Substitutions in a minibinder against Legionella UmuD

The target is the SOS (error-prone) mutagenesis protein UmuD (RumA) from Legionella.

Target sequence: MLSRSQYPEIIHGQALLGQGDKTYALPVYASKVSAGYPMAADEAIDQTLHLDRDLIEHPFSTFLVIASGDSMINAGIQSGDILVVDKAIEPLHGRIVVAAVDGELTVKRLNIDREGMQLLPENTSYRPIPITPEQHVVIWGVVTRVIAKS

Starting minibinder: MNPVLERMVNAVKNGDLNGIFAQLNAIKIEAMFRGEDVKEQFKEYGKALKEVMENDREKAIEAVKEAIEEFKDVMSEEDLEWPKALLKVIEE

Co-folded model of the target and the binder:
Amino acid sequence: MLSRSQYPEIIHGQALLGQGDKTYALPVYASKVSAGYPMAADEAIDQTLHLDRDLIEHPFSTFLVIASGDSMINAGIQSGDILVVDKAIEPLHGRIVVAAVDGELTVKRLNIDREGMQLLPENTSYRPIPITPEQHVVIWGVVTRVIAKS
Amino acid sequence: MNPVLERMVNAVKNGDLNGIFAQLNAIKIEAMFRGEDVKEQFKEYGKALKEVMENDREKAIEAVKEAIEEFKDVMSEEDLEWPKALLKVIEE
């Protein structure tokens, strides 16, 4: 039996990326939405996204995440934006990453300093999230592109 | 049914090579996040797909083969090992 009990409830779908007669269908993830705004991944991204294939360096390591909330507003990421996330890119200091924090997906800037590793919001209304053994943090990948919801 | 398996079955039935590729990617990503053996997870999905599609086994084999061939240029040799392990299970 395939296990899903230890992971966040994720709206899973797919989107077509590419141009012409060569496209990629990539898996789409979104964190659980509030009770007032359920979002179906198929409905939100059920359109072909026309991106140059050269923008996707590692198609088999790339997936899409629908951003939620405003914790990254000062980095130009708004709720509903589609994030292109590449798992094959090393998560270095200063990169924007998608991470699971205690089973919930979040988008933050990775900070690595003398005190350790932290997930930083790009909004002064939010607090940093330390990356410690007590905080179950898994970095899913590095955000390489932001596609604004039109 | 597991959503990845369900989408894989639907993609296979419709000959949707892009859909198959997306679910192969999902298997890889989710296995790595769970700290599971990626190759063993692909084999488990192969067993599940074979069981669900026992009356359409040749169709499943052909669709997965075509998806691997279609997208091989964007997968490394290590990456290809995993979908091929899934395929081998269906063929057995």

All structures here are predicted, and every change in binding is computed from them rather than measured.

The first variant changes the binder's lysine 28 to arginine and phenylalanine 33 to tyrosine. Lys28 lies against target Phe60 and hydrogen-bonds to Ser61, while Phe33 meets target Tyr7, Val138 and Trp140. Predicted binding drops, so the starting design remains the baseline. Arg28 keeps Phe60 but loses the hydrogen bond, and Tyr33 loses Val138. Even conservative replacements seem to disturb the fit, though either could be responsible.

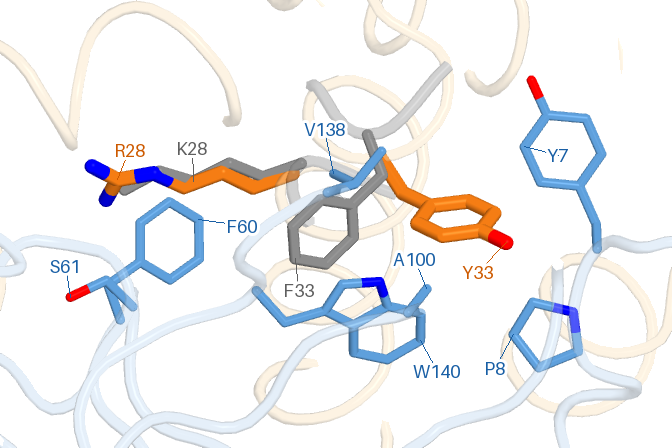
Lysine 28 to arginine and phenylalanine 33 to tyrosine, with old side chains gray, new ones orange, and target residues including Tyr7, Phe60, Ser61 and Trp140 blue. These views use one predicted model apiece and draw its polar contacts as dashes; some don't hold up in repeat predictions, and the text doesn't count them.

Alanine 22 to valine enlarges a residue on the binder's second helix that rests on target Ala25 and Leu26. With this substitution, the baseline is expected to remain the better binder. Valine also reaches target Pro27, but binder Asn18 loses target Leu16. The branched side chain may be too bulky where the helix runs close to the target's strand.

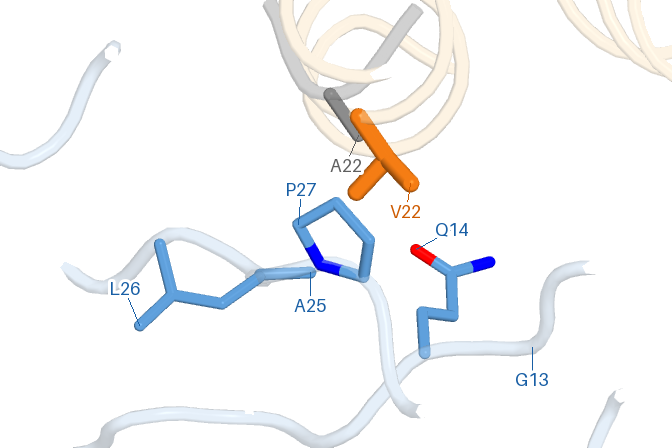
Alanine 22 to valine, beside target Ala25, Leu26 and Pro27.

Glutamine 41 to valine comes together with aspartate 79 to tyrosine. Binder Gln41 only grazes target Leu2, whereas Asp79 sits against target Phe60. This variant is predicted to bind far worse. It has no reliably modelled complex, so there are no new contacts to inspect. A large ring could crowd Phe60, but the two substitutions cannot be separated.

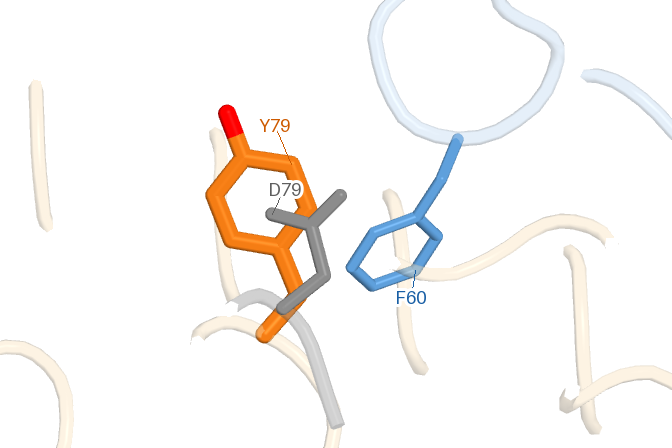
Aspartate 79 to tyrosine, with target Phe60.

Methionine 75 to lysine alters a binder loop residue that also touches target Phe60. Computed binding falls sharply, and the binder can no longer be placed with confidence. The two side chains are similar in length, so the likely cost is putting a charged amine where a nonpolar group helps cover the ring.

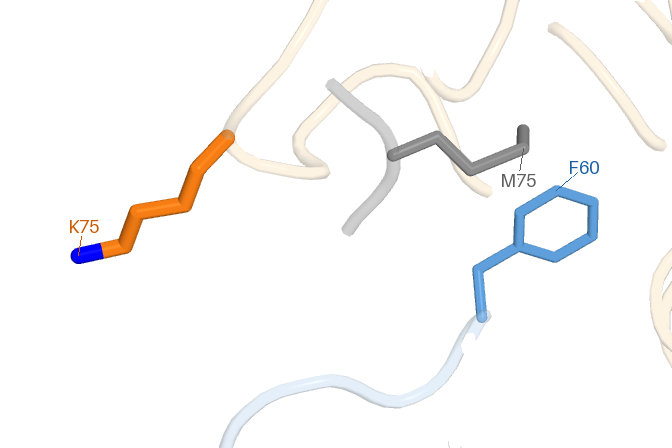
Methionine 75 to lysine near target Phe60, with the variant superimposed on the baseline's pose.

The next variant changes proline 3 to isoleucine and phenylalanine 21 to glutamate. Binder Pro3 has no persistent partner, while Phe21 nestles among target Tyr24, Pro59 and Phe60. If both are replaced, the baseline is predicted to be much the better binder. No dependable binding mode emerges. A carboxylate in that hydrophobic cluster is the obvious suspect, although it is not tested alone.

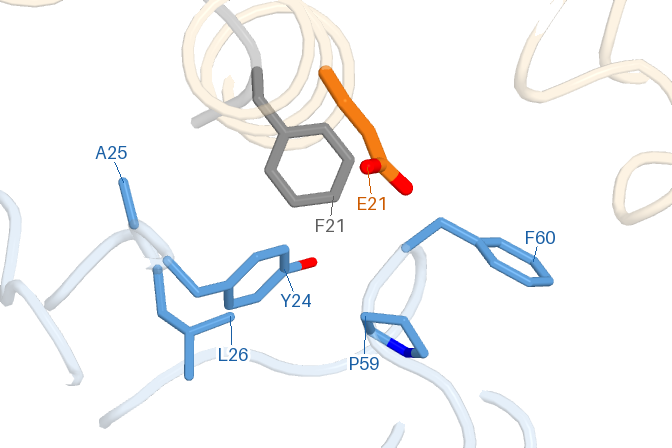
Phenylalanine 21 to glutamate, among target Tyr24, Pro59 and Phe60.

Isoleucine 29 to leucine is paired with glutamate 51 to lysine. Binder Ile29 leans on target Phe63, and Glu51 makes no lasting contact with the target. The variant binds far better in the prediction, and both substitutions enter the baseline. Leu29 keeps Phe63 and adds target Lys87, although binder Asn18 loses target Leu16. Leucine suits a helix well, and its branching farther from the backbone may fit this surface better. Lys51 still has no steady partner, but an indirect contribution from the charge reversal cannot be excluded.

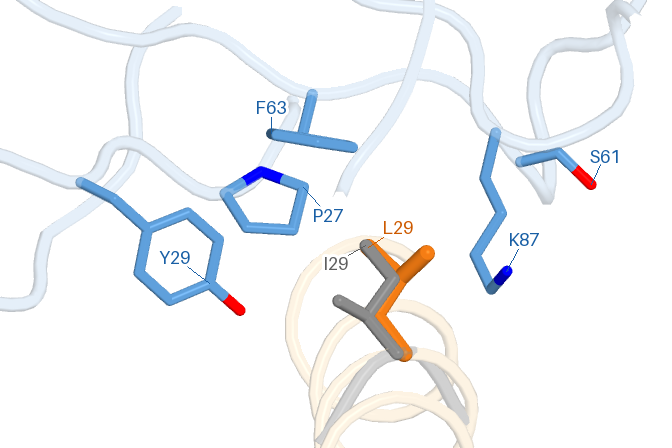
Isoleucine 29 to leucine, with target Pro27, Phe63 and Lys87.

Glutamate 44 to alanine trims a residue on the binder's third helix that just brushes target Met1 and Leu2. Predicted binding drops steeply. Ala44 has no stable contact and the binder shifts, losing hydrogen bonds from its Asn18 to the target's Ala25 backbone and from its Glu30 to target Tyr29. The glutamate's own slight contacts do not explain so large an effect.

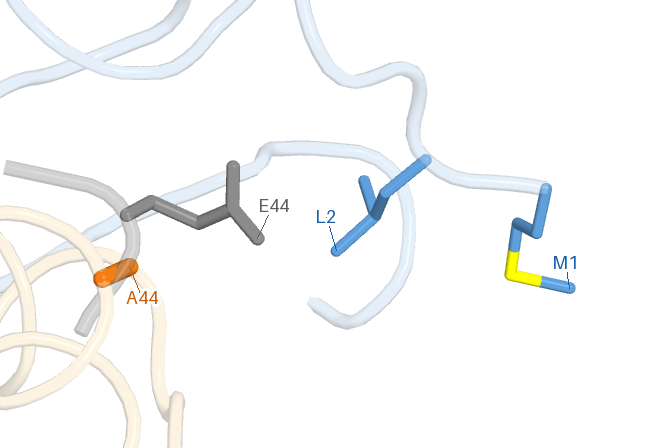
Glutamate 44 to alanine, near target Met1 and Leu2.

Alanine 22 to arginine is combined with tyrosine 45 to phenylalanine. In this baseline, Ala22 touches target Gln14, Ala25 and Leu26, and Tyr45 touches target Leu2. Against this pair, the baseline is expected to be the better binder by far. Arg22 hydrogen-bonds to the backbone of target Ile11 and Gly13, but the binder moves and Phe45 loses Leu2. As with valine, extra bulk at position 22 may cost more than its new contacts return, though the missing hydroxyl at 45 could also matter.

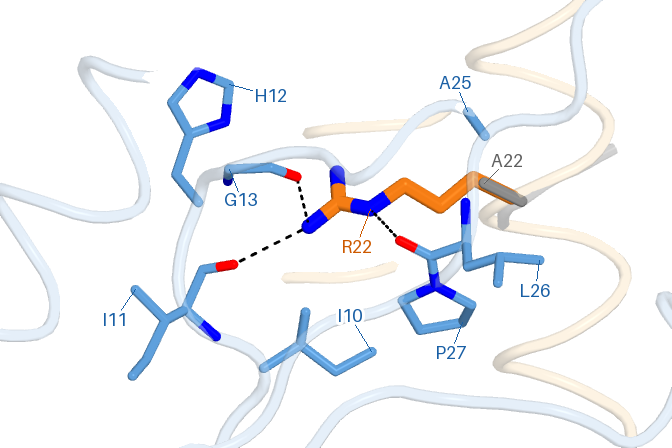
Alanine 22 to arginine, with target Ile11, Gly13, Ala25, Leu26 and Pro27.

Phenylalanine 21 to valine and arginine 34 to phenylalanine both lie on the second helix. Binder Phe21 contacts target Tyr24, Pro59 and Phe60, and Arg34 contacts target Tyr7. The variant is modelled as binding worse. Val21 scarcely reaches Phe60, while Phe34 settles against target Arg4, which also forms a salt bridge with binder Glu36. These gains probably fail to repay the lost aromatic packing at 21 and a broken hydrogen bond between binder Lys28 and target Ser61.

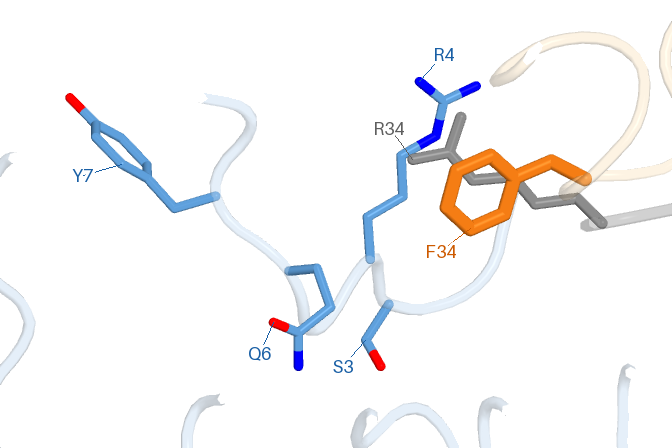
Arginine 34 to phenylalanine, beside target Arg4 and Tyr7.

Another variant takes arginine 7 to histidine and leucine 24 to glycine. Binder Arg7 lies along target His12 and hydrogen-bonds to its backbone, and Leu24 helps cover target Phe60. Computed binding falls a long way. His7 touches His12 without the hydrogen bond, Gly24 hardly meets Phe60, and the binder repositions. Glycine plausibly leaves a gap and loosens the helix, with the lost bond perhaps adding to the cost.

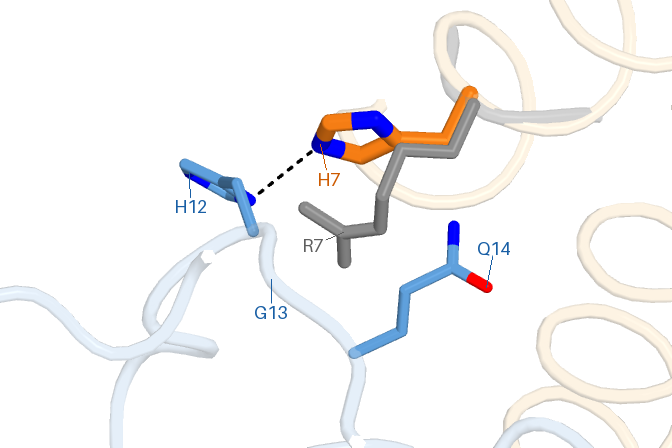
Arginine 7 to histidine, with target His12, Gly13 and Gln14.

Asparagine 25 to leucine replaces a binder residue that sits against target Pro27 and Phe60 and hydrogen-bonds to the backbone of Pro59 and Thr62. With this substitution, the baseline is predicted to be outperformed, and Leu25 is carried forward. Leucine gives up those bonds but keeps the packing. New hydrogen bonds join binder Asn18 to target Thr23, and binder Lys28 to the target's Phe60 backbone. A nonpolar side chain probably suits this spot because it is cheaper to remove from water than an amide.

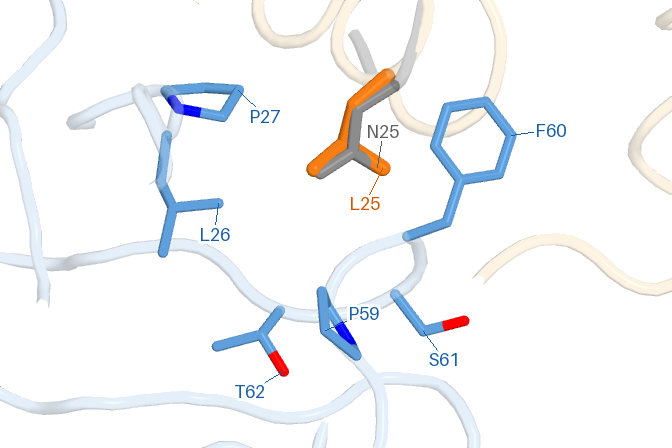
Asparagine 25 to leucine, among target Pro27, Pro59, Phe60 and Thr62.

Phenylalanine 33 to isoleucine accompanies aspartate 79 to leucine. Binder Phe33 now rests on target Phe63, Lys87 and Trp140, while Asp79 still borders target Phe60. This variant is predicted to bind much worse, and it yields no trustworthy arrangement of the two chains. Isoleucine may be unable to span the ring's patch, or the acid at 79 may help organize that part of the binder.

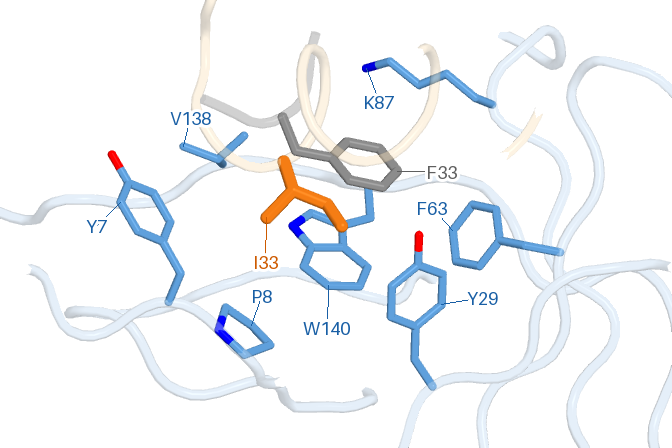
Phenylalanine 33 to isoleucine, with target Phe63, Lys87 and Trp140.

Leucine 25 to arginine changes the binder side chain lying against target Pro27 and Phe60. Predicted binding plunges, and no convincing complex forms. A long, charged group is presumably hard to bury there, which fits the modelled order of preference: leucine, then asparagine, then arginine.

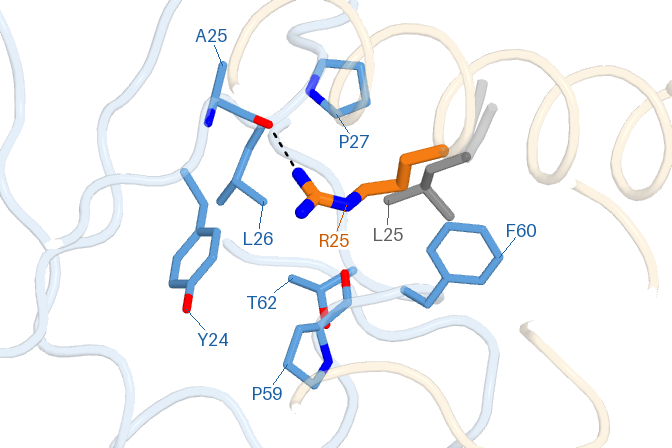
Leucine 25 to arginine, with target Pro27, Pro59 and Phe60.

Lysine 28 to asparagine is tried with glutamine 41 to histidine. Binder Lys28 lies on target Phe60 and hydrogen-bonds to its backbone and to Ser61, while Gln41 now has no regular partner. If these substitutions go in, the baseline is expected to remain far the better binder. Asn28 only skims Phe60, as His41 does target Leu2, and binder Phe21, Leu24 and Leu29 all lose some packing. Asparagine is probably too short to do the lysine's job.

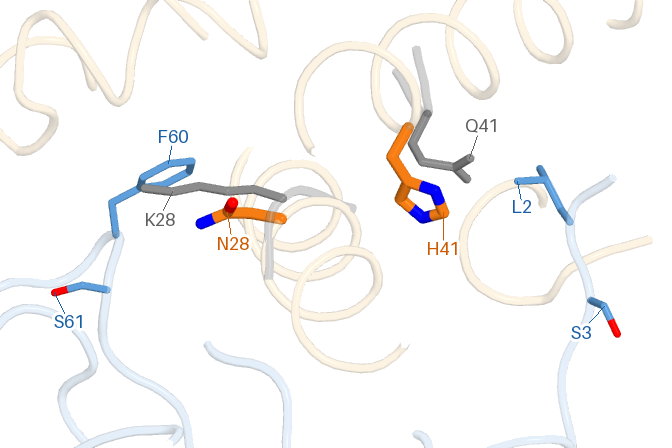
Lysine 28 to asparagine and glutamine 41 to histidine, with target Leu2, Phe60 and Ser61.

Alanine 26 to tyrosine puts a ring where the binder has a methyl group against target Pro27. The variant is computed to bind worse. Tyr26 keeps Pro27, adds target Tyr29 and hydrogen-bonds to the backbone of target Val28 and Gln47. However, the binder shifts, separating its Phe21 from target Tyr24 and its Leu29 from target Lys87. Making room for the ring appears to compromise the established packing.

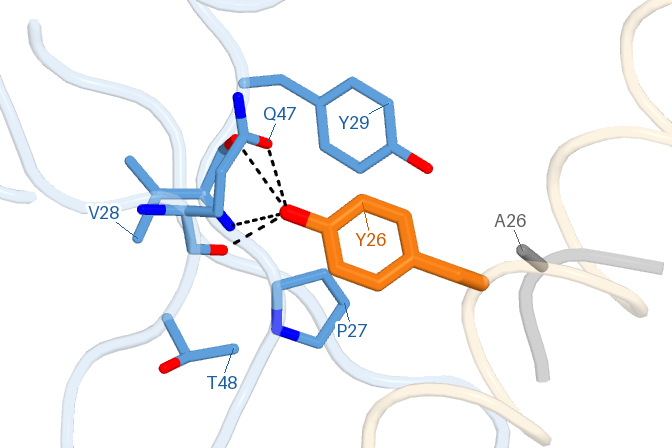
Alanine 26 to tyrosine, beside target Pro27, Val28, Tyr29 and Gln47.

Phenylalanine 33 to methionine is coupled with methionine 75 to arginine. Binder Phe33 contacts target Phe63, Lys87 and Trp140, and Met75 contacts target Phe60. Modelled binding drops heavily, leaving the binder's placement uncertain. This echoes lysine at 75 and suggests that positive charge is unwelcome there, though losing the ring at 33 may contribute.

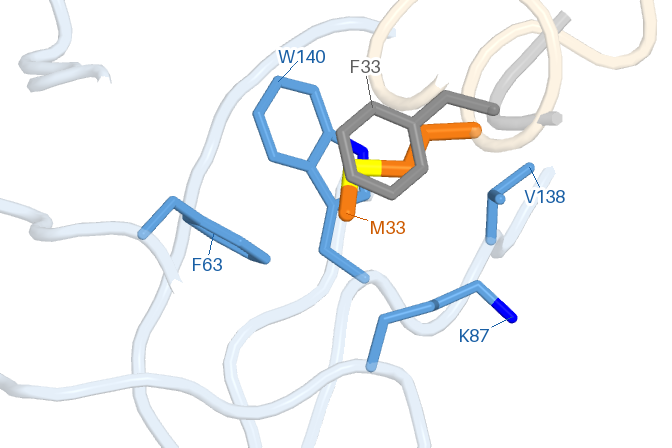
Phenylalanine 33 to methionine, with target Phe63, Lys87, Val138 and Trp140.

Lysine 28 to leucine replaces, on its own, the binder residue that covers target Phe60 and bonds to its backbone and to Ser61. Given this substitution, the baseline is predicted to stay ahead by a wide margin. Leu28 touches target Phe60 and Lys87, but its side chain cannot hydrogen-bond. Binder Asn18 and Glu30 also lose their bonds to target Thr23 and Tyr29. Packing alone seems insufficient here, and the amine may hold the helix in register.

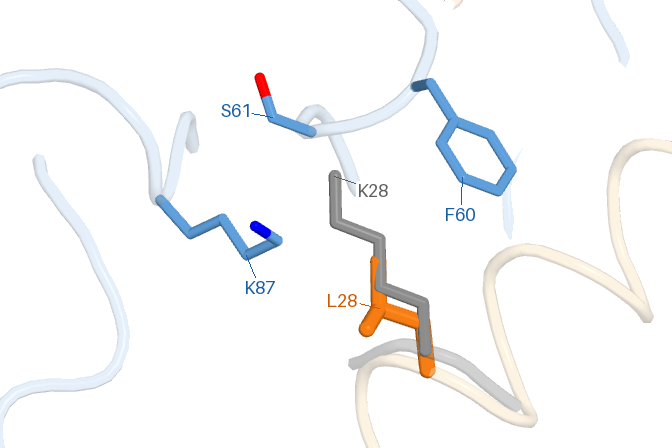
Lysine 28 to leucine, with target Phe60, Ser61 and Lys87.

Arginine 7 to serine comes with lysine 28 to glutamine. Binder Arg7 touches target Gly13 and bonds to the His12 backbone, while Lys28 engages target Phe60 and Ser61. The variant is expected to bind far worse. Ser7 makes no sustained contact, and Gln28 leaves both partners to hydrogen-bond with target Lys87. Binder Asn18 and Glu30 lose the same bonds as with Leu28, which points toward position 28 without clearing the serine.

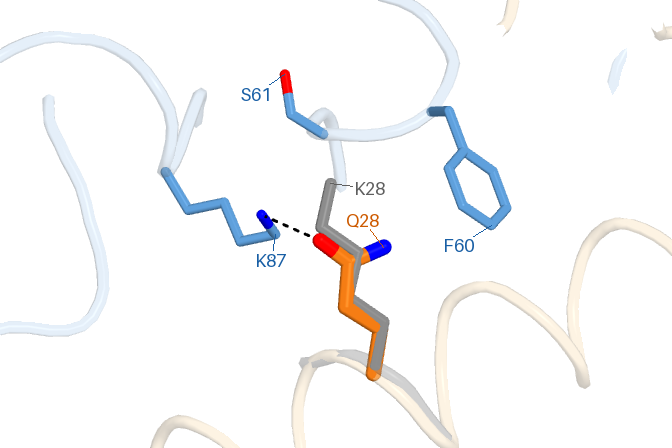
Lysine 28 to glutamine, with target Phe60, Ser61 and Lys87.

The best design overall carries asparagine 25 to leucine, isoleucine 29 to leucine and glutamate 51 to lysine. It is predicted to bind far better than the starting design, through a confidently modelled interface.

Final sequence: MNPVLERMVNAVKNGDLNGIFAQLLAIKLEAMFRGEDVKEQFKEYGKALKKVMENDREKAIEAVKEAIEEFKDVMSEEDLEWPKALLKVIEE

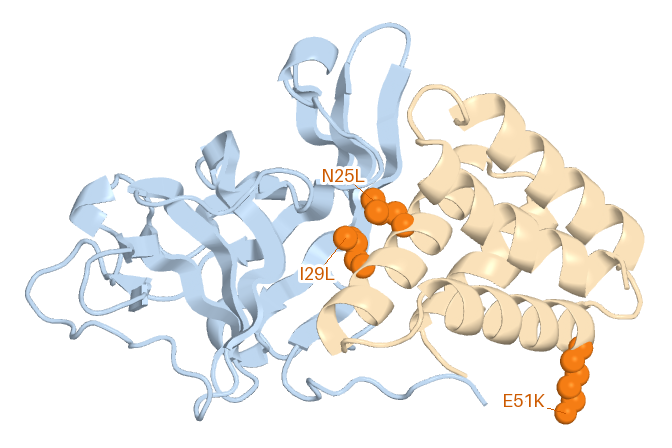
The whole final complex, with the target pale blue, the binder pale orange and the side chains that differ from the start as orange spheres.

The predictions favor a binder that lays its second helix across the target's strands and surrounds target Phe60, using binder Phe21, Leu24, Leu25, Lys28, Met75 and Asp79. Single substitutions give the clearest preferences: nonpolar leucine at 25, methionine over a charged residue at 75, and lysine at 28, where it both packs and hydrogen-bonds. Further along, binder Leu29 and Phe33 cover target Phe63 and Lys87, with Phe33 extending to target Trp140. The case for leucine at 24 and 29, phenylalanine at 21 and 33, and aspartate at 79 is less direct, because it rests on paired substitutions.

Around this core, the favored design has hydrogen bonds from binder Arg7, Asn18 and Glu30 to target His12, Thr23 and Tyr29, respectively. The predictions prefer alanine at binder positions 22 and 26, and glutamate over alanine at 44 for reasons that remain unclear. They disfavor new charges beside target Phe60, smaller side chains around that ring, and added bulk that gains local contacts while displacing the binder.